# Interface mutations in a minibinder designed against rubrerythrin

The binder covers a largely helical surface of bacterial rubrerythrin, where a small nonpolar patch lies among charged and polar side chains. All structures and mutational effects described here come from computation, and none has been measured experimentally.

Target sequence: MRSQQGELDAVLMYQRLAKIVKTEEERAVFVQLAKEEGRHASVFHRYTKEALKPGRAKSYLIAVLYYVLGRNRLYKVIAKGEYDAAVAYEHLISEFPEVQSVKDDEKRHGDIVSALIQK

Starting binder sequence: DEPAVVGPPDPDSPEGRYRYTIIPMPPRDGRRRYLIFWLDRATGRYELRVVYADSAADAERIAREIVAAQ

The two are predicted to dock like this:
């Protein structure tokens, strides 16, 4: 339930970031991550059977935080969120095997966002 | 709608030490480009590299060559 909402919120967050970042590399990453989070939300939708709506509040907050915290600090927060999601999803895999690929992707997302910091 | 190319999944293979992700980028000068992210799992070091390639499959081949040269 909460996992599906988190994935939907992330779609809007990454779409917002893709519009405000300054380099083509960052934009390409966030466009792709938004697509992957949408796919993840579909995985969870099959199990919740609820039609949840993406929350726009997180996407507005991310834009504000981008300007307040700066790029690198925001990316650290995002990467931590991705890693935390990967840890949280572990307990779902025994019952919902498809979540394994979602968990692996969340860890990879954290790694990719972390890589942007060092550019 | 093309998903990122991700490999390799098997940590026991020769390429298993390195994980890469290939993301399409907008073309430049009519040539297709891809962003390659690659992580060395043993050290935790990672790199981002933009390459010109005719397709995601060609970009993946380039990523495999980079990893194999490590």
């Amino acid at each position: 339930m909460r996992s599906q909402q988190g994935e939907l919120d992330a779609v809007l967050m990454y779409q917002r970031l893709a519009k405000i970042v300054k380099t083509e590399e960052e934009r390409a990453v966030f466009v792709q991550l938004a697509k992957e989070e949408g796919r993840h939300a579909s995985v969870f939708h099959r199990y919740t059977k609820e039609a949840l709506k993406p929350g726009r509040a997180k996407s507005y907050l991310i834009a504000v935080l981008y300007y307040v915290l700066g790029r690198n600090r925001l990316y650290k927060v995002i990467a931590k969120g991705e890693y935390d999601a990967a840890v949280a999803y572990e307990h779902l895999i025994s019952e919902f095997p498809e979540v394994q690929s979602v968990k692996d992707d969340e860890k990879r997302h954290g790694d990719i966002v972390s890589a942007l910091i060092q550019k | 709608d093309e998903p990122a190319v991700v490999g390799p999944p098997d940590p026991d293979s020769p390429e298993g030490r390195y994980r890469y992700t290939i993301i399409p980028m907008p073309p430049r000068d009519g040539r297709r480009r891809y962003l390659i992210f690659w992580l060395d799992r043993a050290t935790g070091r990672y790199e981002l590299r933009v390459v010109y390639a005719d397709s995601a499959a060609d970009a993946e081949r380039i990523a495999r060559e980079i990893v194999a040269a490590q």

The 70-residue minibinder presents three strands and nearby loops to the target. The target's nonpolar patch comprises A28, V29, I112, A115 and L116, and its border includes E24, E25, Q32, R108, D111, Q118 and K119. Each candidate is made from, and compared with, the best design so far, called the reference. The starting binder is the first reference.

## 1. A4I, R19A, Y46F and V50M

Together, A4I, R19A, Y46F and V50M probably impair binding severely, according to the prediction. In the reference, binder A4 rests on target Q32, binder V50 on target E25, and binder R19 lies near the like-charged target R108. Binder Y46, on the third strand, hydrogen bonds to target Q118 and the S114 backbone, which phenylalanine cannot do. The candidate cannot be placed reliably on the target, and no single mutation can be blamed.

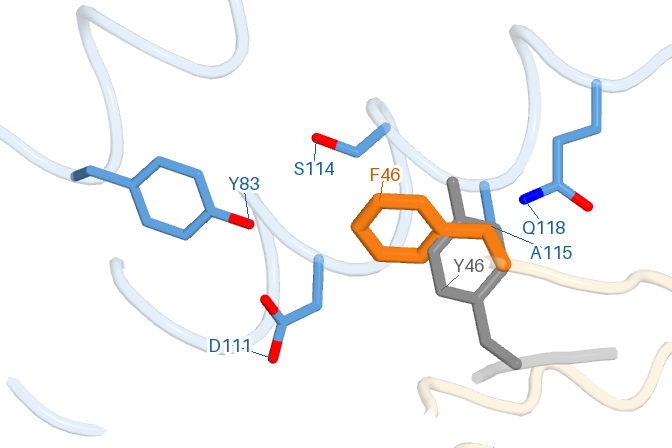
Y46F near target D111, S114, A115 and Q118, with the old side chain gray, the new one orange and target residues blue. Dashes in these pictures mark polar contacts in a single prediction; the discussion ignores those that don't recur across predictions.

## 2. R28N

Following R28N, predicted affinity for the target decreases sharply. Binder R28 sits in a loop and has no persistent target contact in the reference, yet the shorter, neutral asparagine leaves the binding mode uncertain. The contacts do not explain this result.

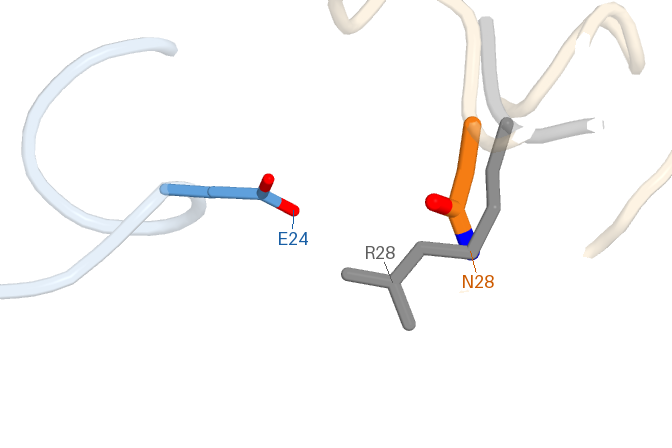
R28N laid onto the earlier design's pose, with target E24.

## 3. L39I

Against the reference, the L39I candidate roughly ties on predicted affinity. Binder L39, on the second strand, only grazes target D111, whereas isoleucine packs against it. Closer contact between a hydrocarbon side chain and an acidic residue apparently adds little, and the mutation is not kept.

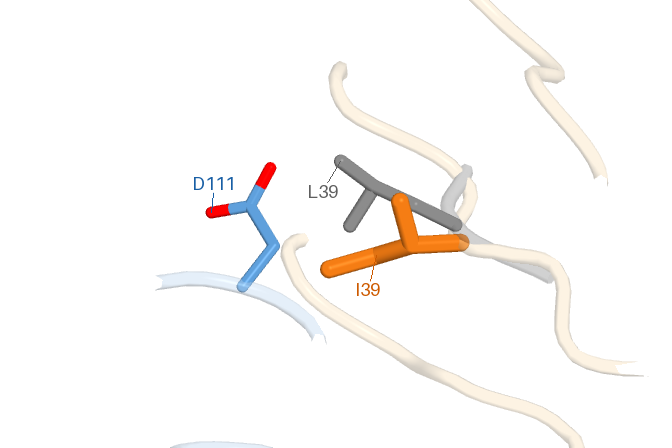
L39I beside target D111.

## 4. A4Y, V6D, M25D and Y46Q

In terms of predicted binding, the combination of A4Y, V6D, M25D and Y46Q is a large step backward. Binder loop residues A4, V6 and M25 originally meet target Q32, R108 and the E24/E25 pair, respectively. No dependable complex emerges for the candidate. Placing aspartate beside the target glutamates is one plausible cost, and removing the binder Y46 ring from target A115 is another.

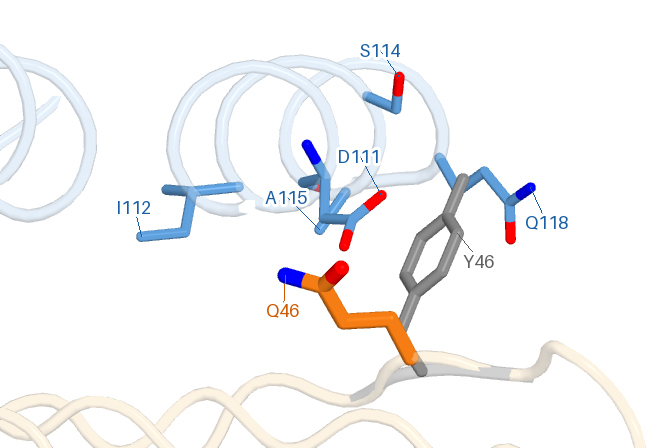
Y46Q laid onto the earlier design's pose, with target S114, A115 and Q118.

## 5. A4I, M25P, L48Y and R61A

The candidate with A4I, M25P, L48Y and R61A shows much poorer predicted binding. In the reference, binder L48 fits against target A115, L116 and K119, binder A4 and M25 supply loop contacts, and binder R61, in the helix, has no lasting target partner. Tyrosine may crowd the leucine site, or proline may distort the loop, but the modelled complex is too uncertain to tell.

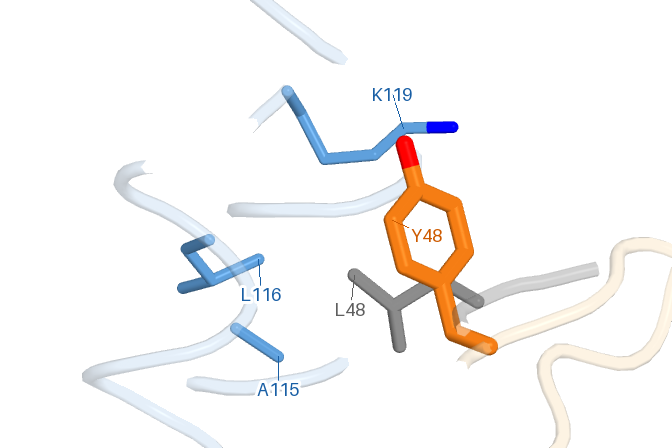
L48Y laid onto the earlier design's pose, with target A115, L116 and K119.

## 6. F37W and L39I

Modelling F37W with L39I suggests poorer binding to the target. Binder F37, on the second strand, lies against target D111, I112 and A115, while the candidate has no well-defined placement. Because L39I alone is about neutral, the bulkier tryptophan is the likelier cause.

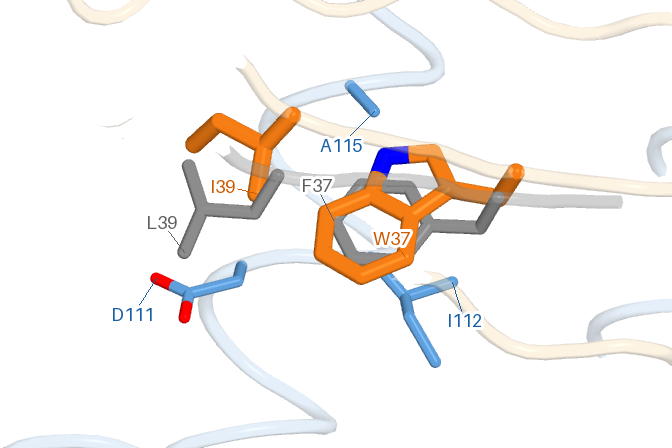
F37W and L39I with target D111, I112 and A115.

## 7. L35F

L35F is predicted to improve binding. On the second strand, binder L35 touches only target E25. Phenylalanine keeps that contact and also reaches target V29, so the gain plausibly comes from covering more of the nonpolar patch. This candidate becomes the reference.

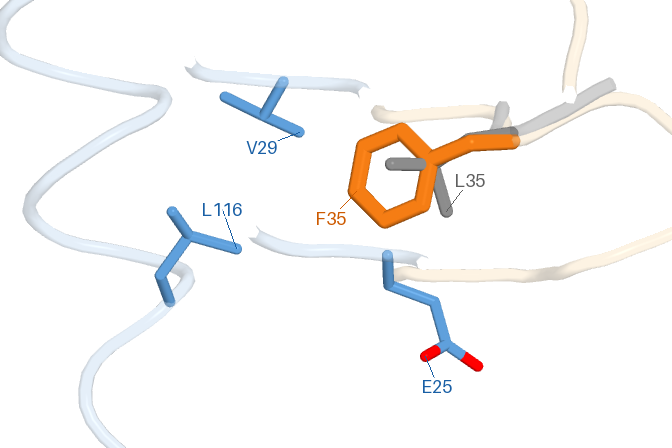
L35F with target E25, V29 and L116.

## 8. V6I and I23A

Following V6I and I23A, computed affinity falls far below that of the reference. Binder I23, on the first strand, covers target A28, V29 and Q32, and binder V6 leans on target R108. The candidate's position is unresolved. Alanine would leave much of the isoleucine site uncovered, although V6I may contribute to the loss.

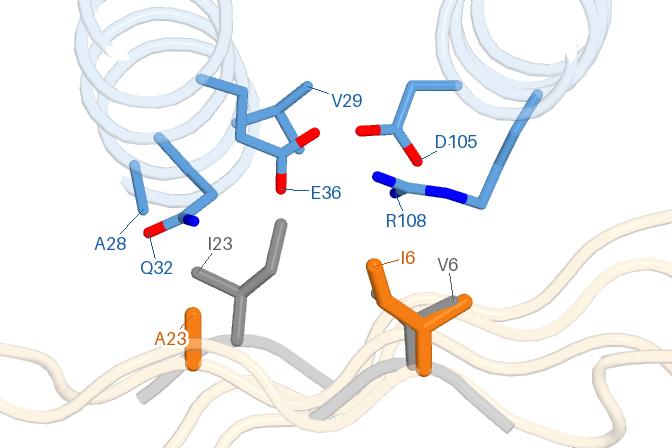
I23A and V6I with target A28, V29, Q32 and R108.

## 9. F37Y

Against the reference, the F37Y candidate loses heavily on predicted affinity. The mutation adds only a hydroxyl to the binder ring facing target I112 and A115, yet no reliable complex results. Burying a polar group there is likely to be costly. Taken with the F37W candidate, this suggests a site with little tolerance for extra size or polarity.

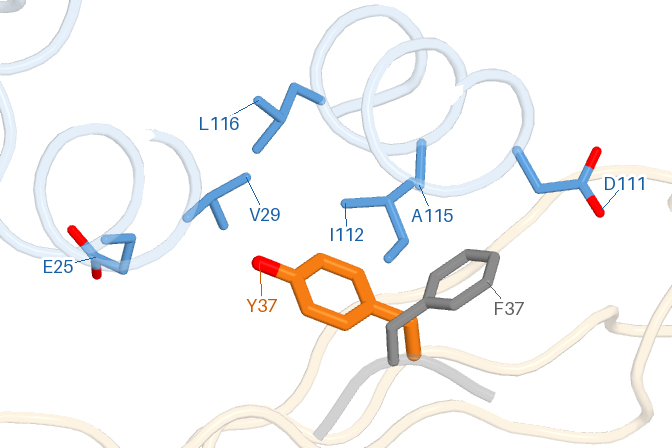
F37Y with target V29, D111, I112, A115 and L116.

## 10. S13D and R61A

In terms of predicted binding, S13D with R61A is a large improvement over the reference. Neither binder position, 13 in a loop or 61 in the helix, holds a stable target contact before or after mutation, but the binder shifts on the target. Binder E15 gains a backbone hydrogen bond with target K107, and binder Y18 settles against target D104 and R108. Binder I23, M25 and F37 lose touch with target A28, E24 and D111, respectively.

Both mutations make the binder more negative, which might suit the region around target K107 and R108. The effect appears indirect, however, and cannot be assigned to either one. Both are carried into the new reference, along with L35F.

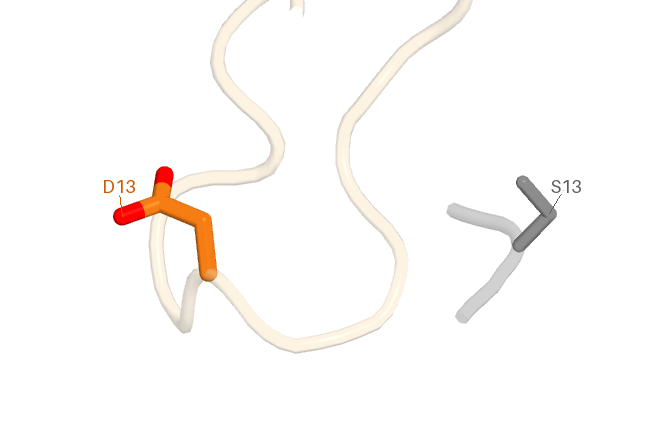
S13D with the old binder laid onto the new pose and no target residue close enough to be drawn.

## 11. Y46Q

The Y46Q candidate shows much poorer computed binding. In the shifted reference, binder Y46 lies against target D111 and I112. With glutamine, the binder has no trustworthy placement. Glutamine can still form hydrogen bonds, so the missing feature is probably the broad packing surface of the ring.

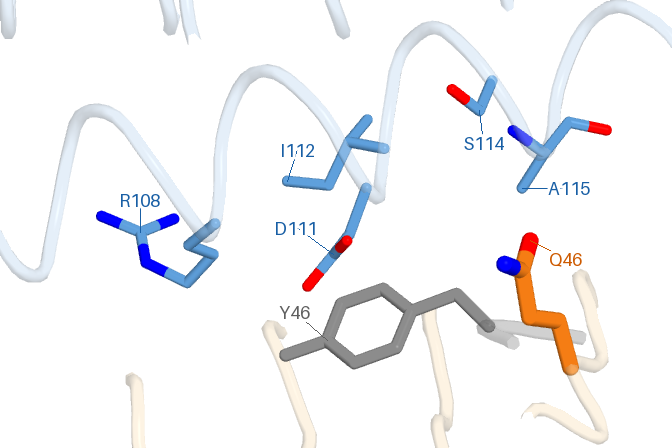
Y46Q with target R108, D111, I112, S114 and A115.

## 12. R17A, R28K, R45E and Y46F

Modelling R17A, R28K, R45E and Y46F together suggests far poorer binding. In the reference, binder R28 now forms a salt bridge with target E25, while binder R17 and R45 brush target D111 and Q118, respectively. The candidate's contacts cannot be established. Altered salt-bridge geometry or loss of the binder Y46 hydroxyl could matter, but neither change is isolated.

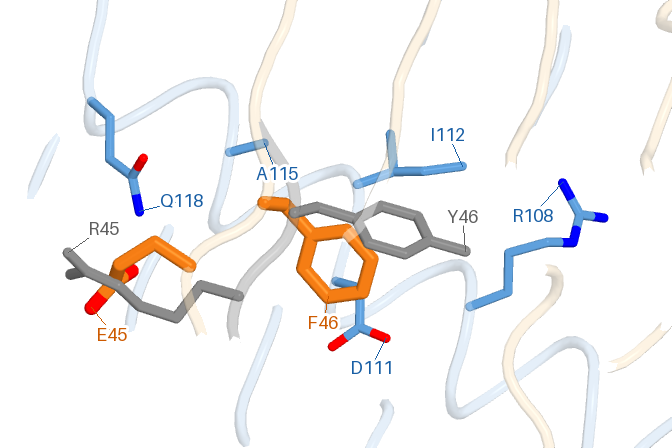
Y46F and R45E laid onto the earlier design's pose, with target D111, I112, A115 and Q118.

## 13. I23T and F37W

I23T with F37W is expected to impair binding severely. In the reference, binder I23 contacts target V29 and Q32, and binder F37 sits among target V29, I112, A115 and L116. The candidate yields no convincing arrangement. A smaller, more polar residue at one site and a larger ring at the other probably spoil the fit to the nonpolar patch.

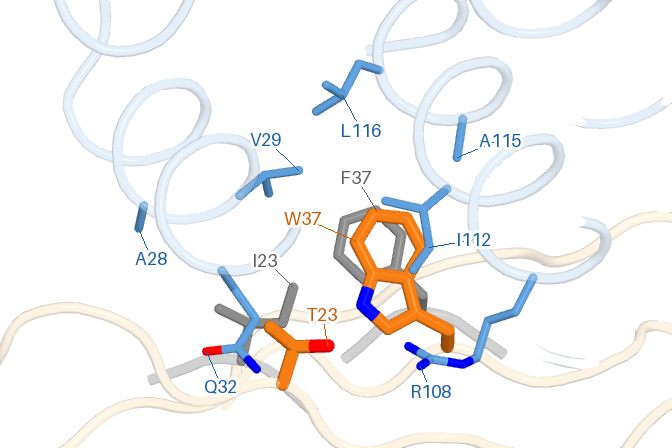
F37W and I23T with target V29, Q32, I112, A115 and L116.

## 14. T21N, F35L, L48K and Y52N

Following T21N, F35L, L48K and Y52N, predicted affinity increases. On the first strand, binder N21 retains threonine's hydrogen bond to target R108 and its contact with target I112, and adds packing against that arginine. Binder position 48 trades packing on target K119 for a salt bridge with target E25. F35L restores the original leucine and gives up its contact with target V29, while binder position 52 remains without a steady partner.

Elsewhere, binder D1 gains a salt bridge with target K35. Some loop packing is lost, including binder Y18 on target D104, and binder E15 approaches the like-charged target D111. The new salt bridges plausibly outweigh these costs, though no mutation can be credited alone. This candidate becomes the reference.

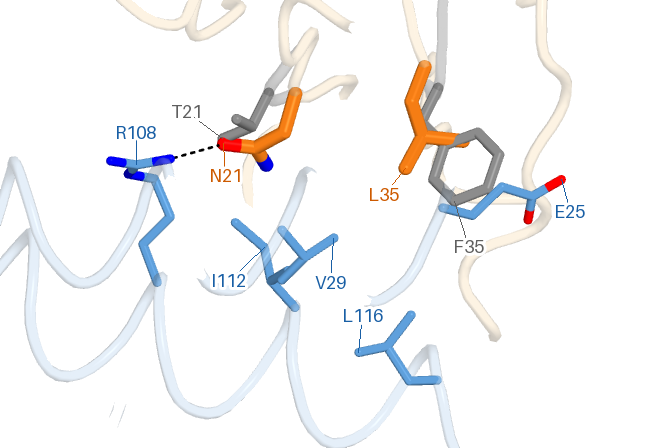
T21N and F35L with target E25, V29, R108, I112 and L116.

## 15. D1E, V6A, I23Q and P24L

Against the reference, the candidate with D1E, V6A, I23Q and P24L loses by a wide margin on predicted affinity. The mutations lengthen the partner of target K35, trim a side chain resting on target R108, put a polar amide over target A28 and V29, and replace a proline that skims target A28 and Q32. The resulting binding mode is undetermined. I23Q is a reasonable suspect, but it is not tested alone.

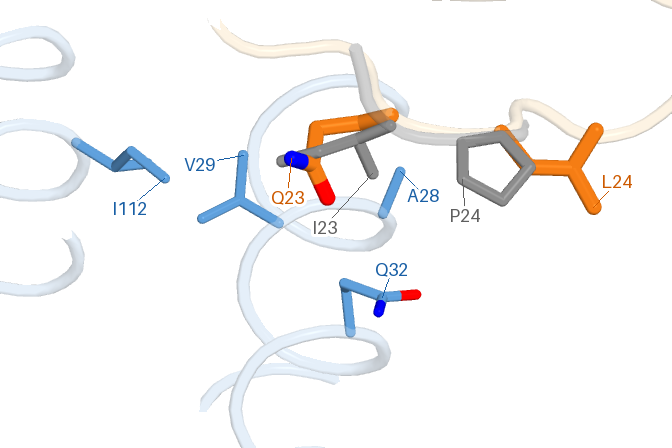
I23Q and P24L laid onto the earlier design's pose, with target A28, V29, Q32 and I112.

## 16. E2D, Y18P, I23N and S55T

In terms of computed binding, the set of E2D, Y18P, I23N and S55T is a step backward. The binder adopts a different pose, in which its residue 23 leaves target A28, V29 and Q32 for I112. Binder P18 only grazes target E36, whereas the tyrosine lies against target R108. Binder position 2 stays marginal, and position 55 has no regular contact. Losing the isoleucine and tyrosine packing may be what displaces the binder.

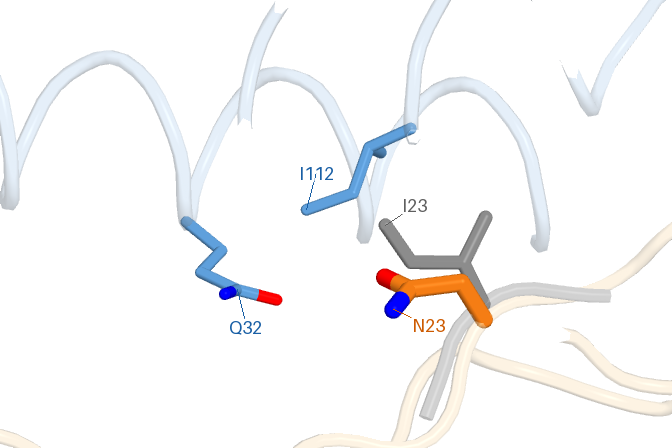
I23N with the old binder laid onto the new pose, showing target Q32 and I112.

## 17. N21H

The N21H candidate shows poorer predicted binding. Histidine still packs against target R108 and I112 but lacks the hydrogen bond to R108 that both threonine and asparagine make. Binder K48 also loses its salt bridge with target E25, and binder Y46 its contact with target D111. These losses apparently outweigh the separation of binder E15 from the like-charged target D111.

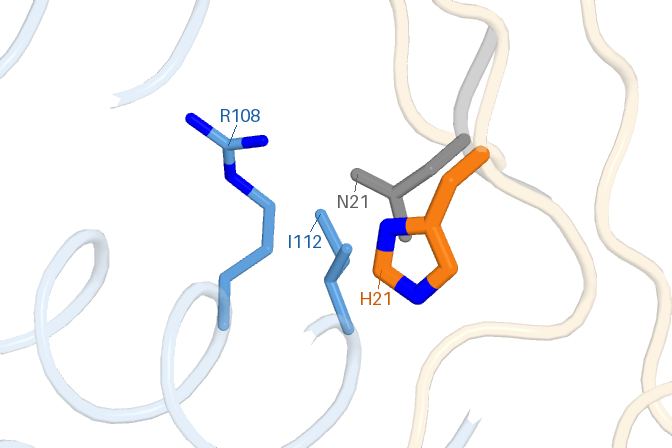
N21H with target R108 and I112.

## 18. N21D, L35V, F37L and V50P

Modelling N21D, L35V, F37L and V50P suggests far poorer binding. Binder D21 forms a salt bridge with target R108, and binder P50 still touches target E25. However, binder V35 loses steady contact, and binder L37 only just reaches target I112 and A115, leaving V29 and L116. The new charge pair seems unable to compensate for the reduced packing, and proline may also disturb the third strand.

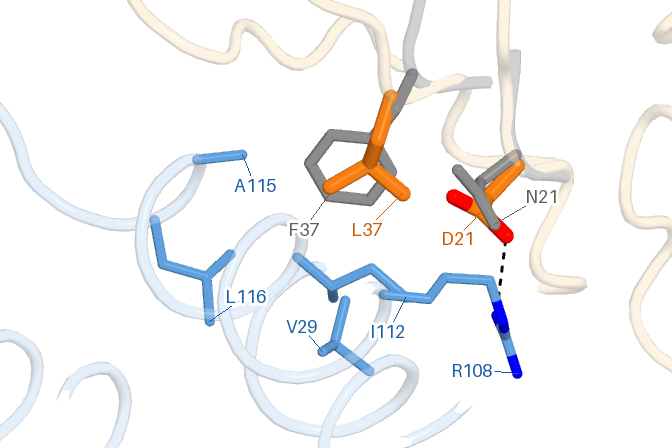
F37L and N21D with target V29, R108, I112, A115 and L116.

## 19. P24E

P24E is predicted to impair binding severely. Binder P24, on the first strand, lightly touches target A28 and Q32, and the glutamate only grazes A28. Farther away, binder D1 loses its salt bridge with target K35, and binder A4 its packing on target Q32. Proline may therefore help position the binder's N-terminal segment, and an added negative charge may also be unfavorable near target E24 and E25.

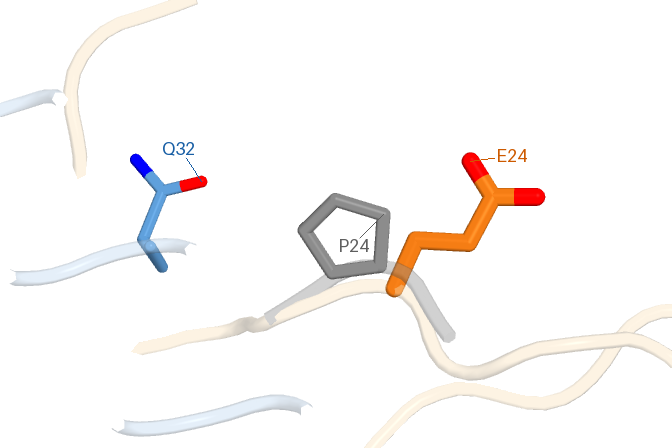
P24E with target Q32.

## Final design

Candidate 14 is the best design overall, with far better predicted binding than the starting binder and a confidently modelled interface. It carries S13D, T21N, L48K, Y52N and R61A, the earlier L35F having been reversed.

Final binder sequence: DEPAVVGPPDPDDPEGRYRYNIIPMPPRDGRRRYLIFWLDRATGRYEKRVVNADSAADAEAIAREIVAAQ

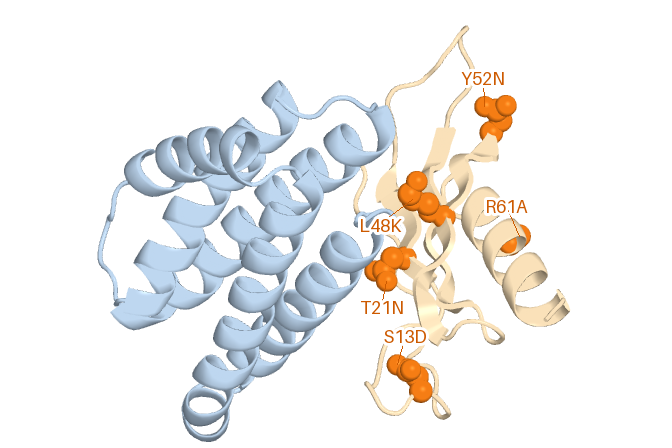
The final complex, with the target pale blue, the binder pale orange and side chains that differ from the start shown as orange spheres.

## What the target wants from a binder

The predictions favor closely fitted nonpolar side chains at the center of the interface: binder F37 over target V29, I112, A115 and L116, and binder I23 over target A28, V29 and Q32. Tyrosine is favored at binder position 46, against target D111 and A115. Single mutations support the roles of F37 and Y46, whereas the evidence for I23 comes from combinations. Binder position 35 accommodates leucine or phenylalanine, with phenylalanine ahead in the only direct comparison.

At the border, the favored design uses polar and complementary charged groups. Binder position 21 suits a small side chain that hydrogen bonds to target R108, which binder V6 and Y18 also pack against. Binder R28 and R33 pair with target E24, binder K48 with target E25, and binder D1 with target K35. Positions with little direct contact also count, as the predictions favor keeping binder P24 and the pair D13 and A61.

The predictions argue against enlarging, shrinking or adding polarity to binder F37, and against small or polar replacements for I23. They also disfavor histidine at binder position 21, glutamate at 24, asparagine at 28 and glutamine at 46.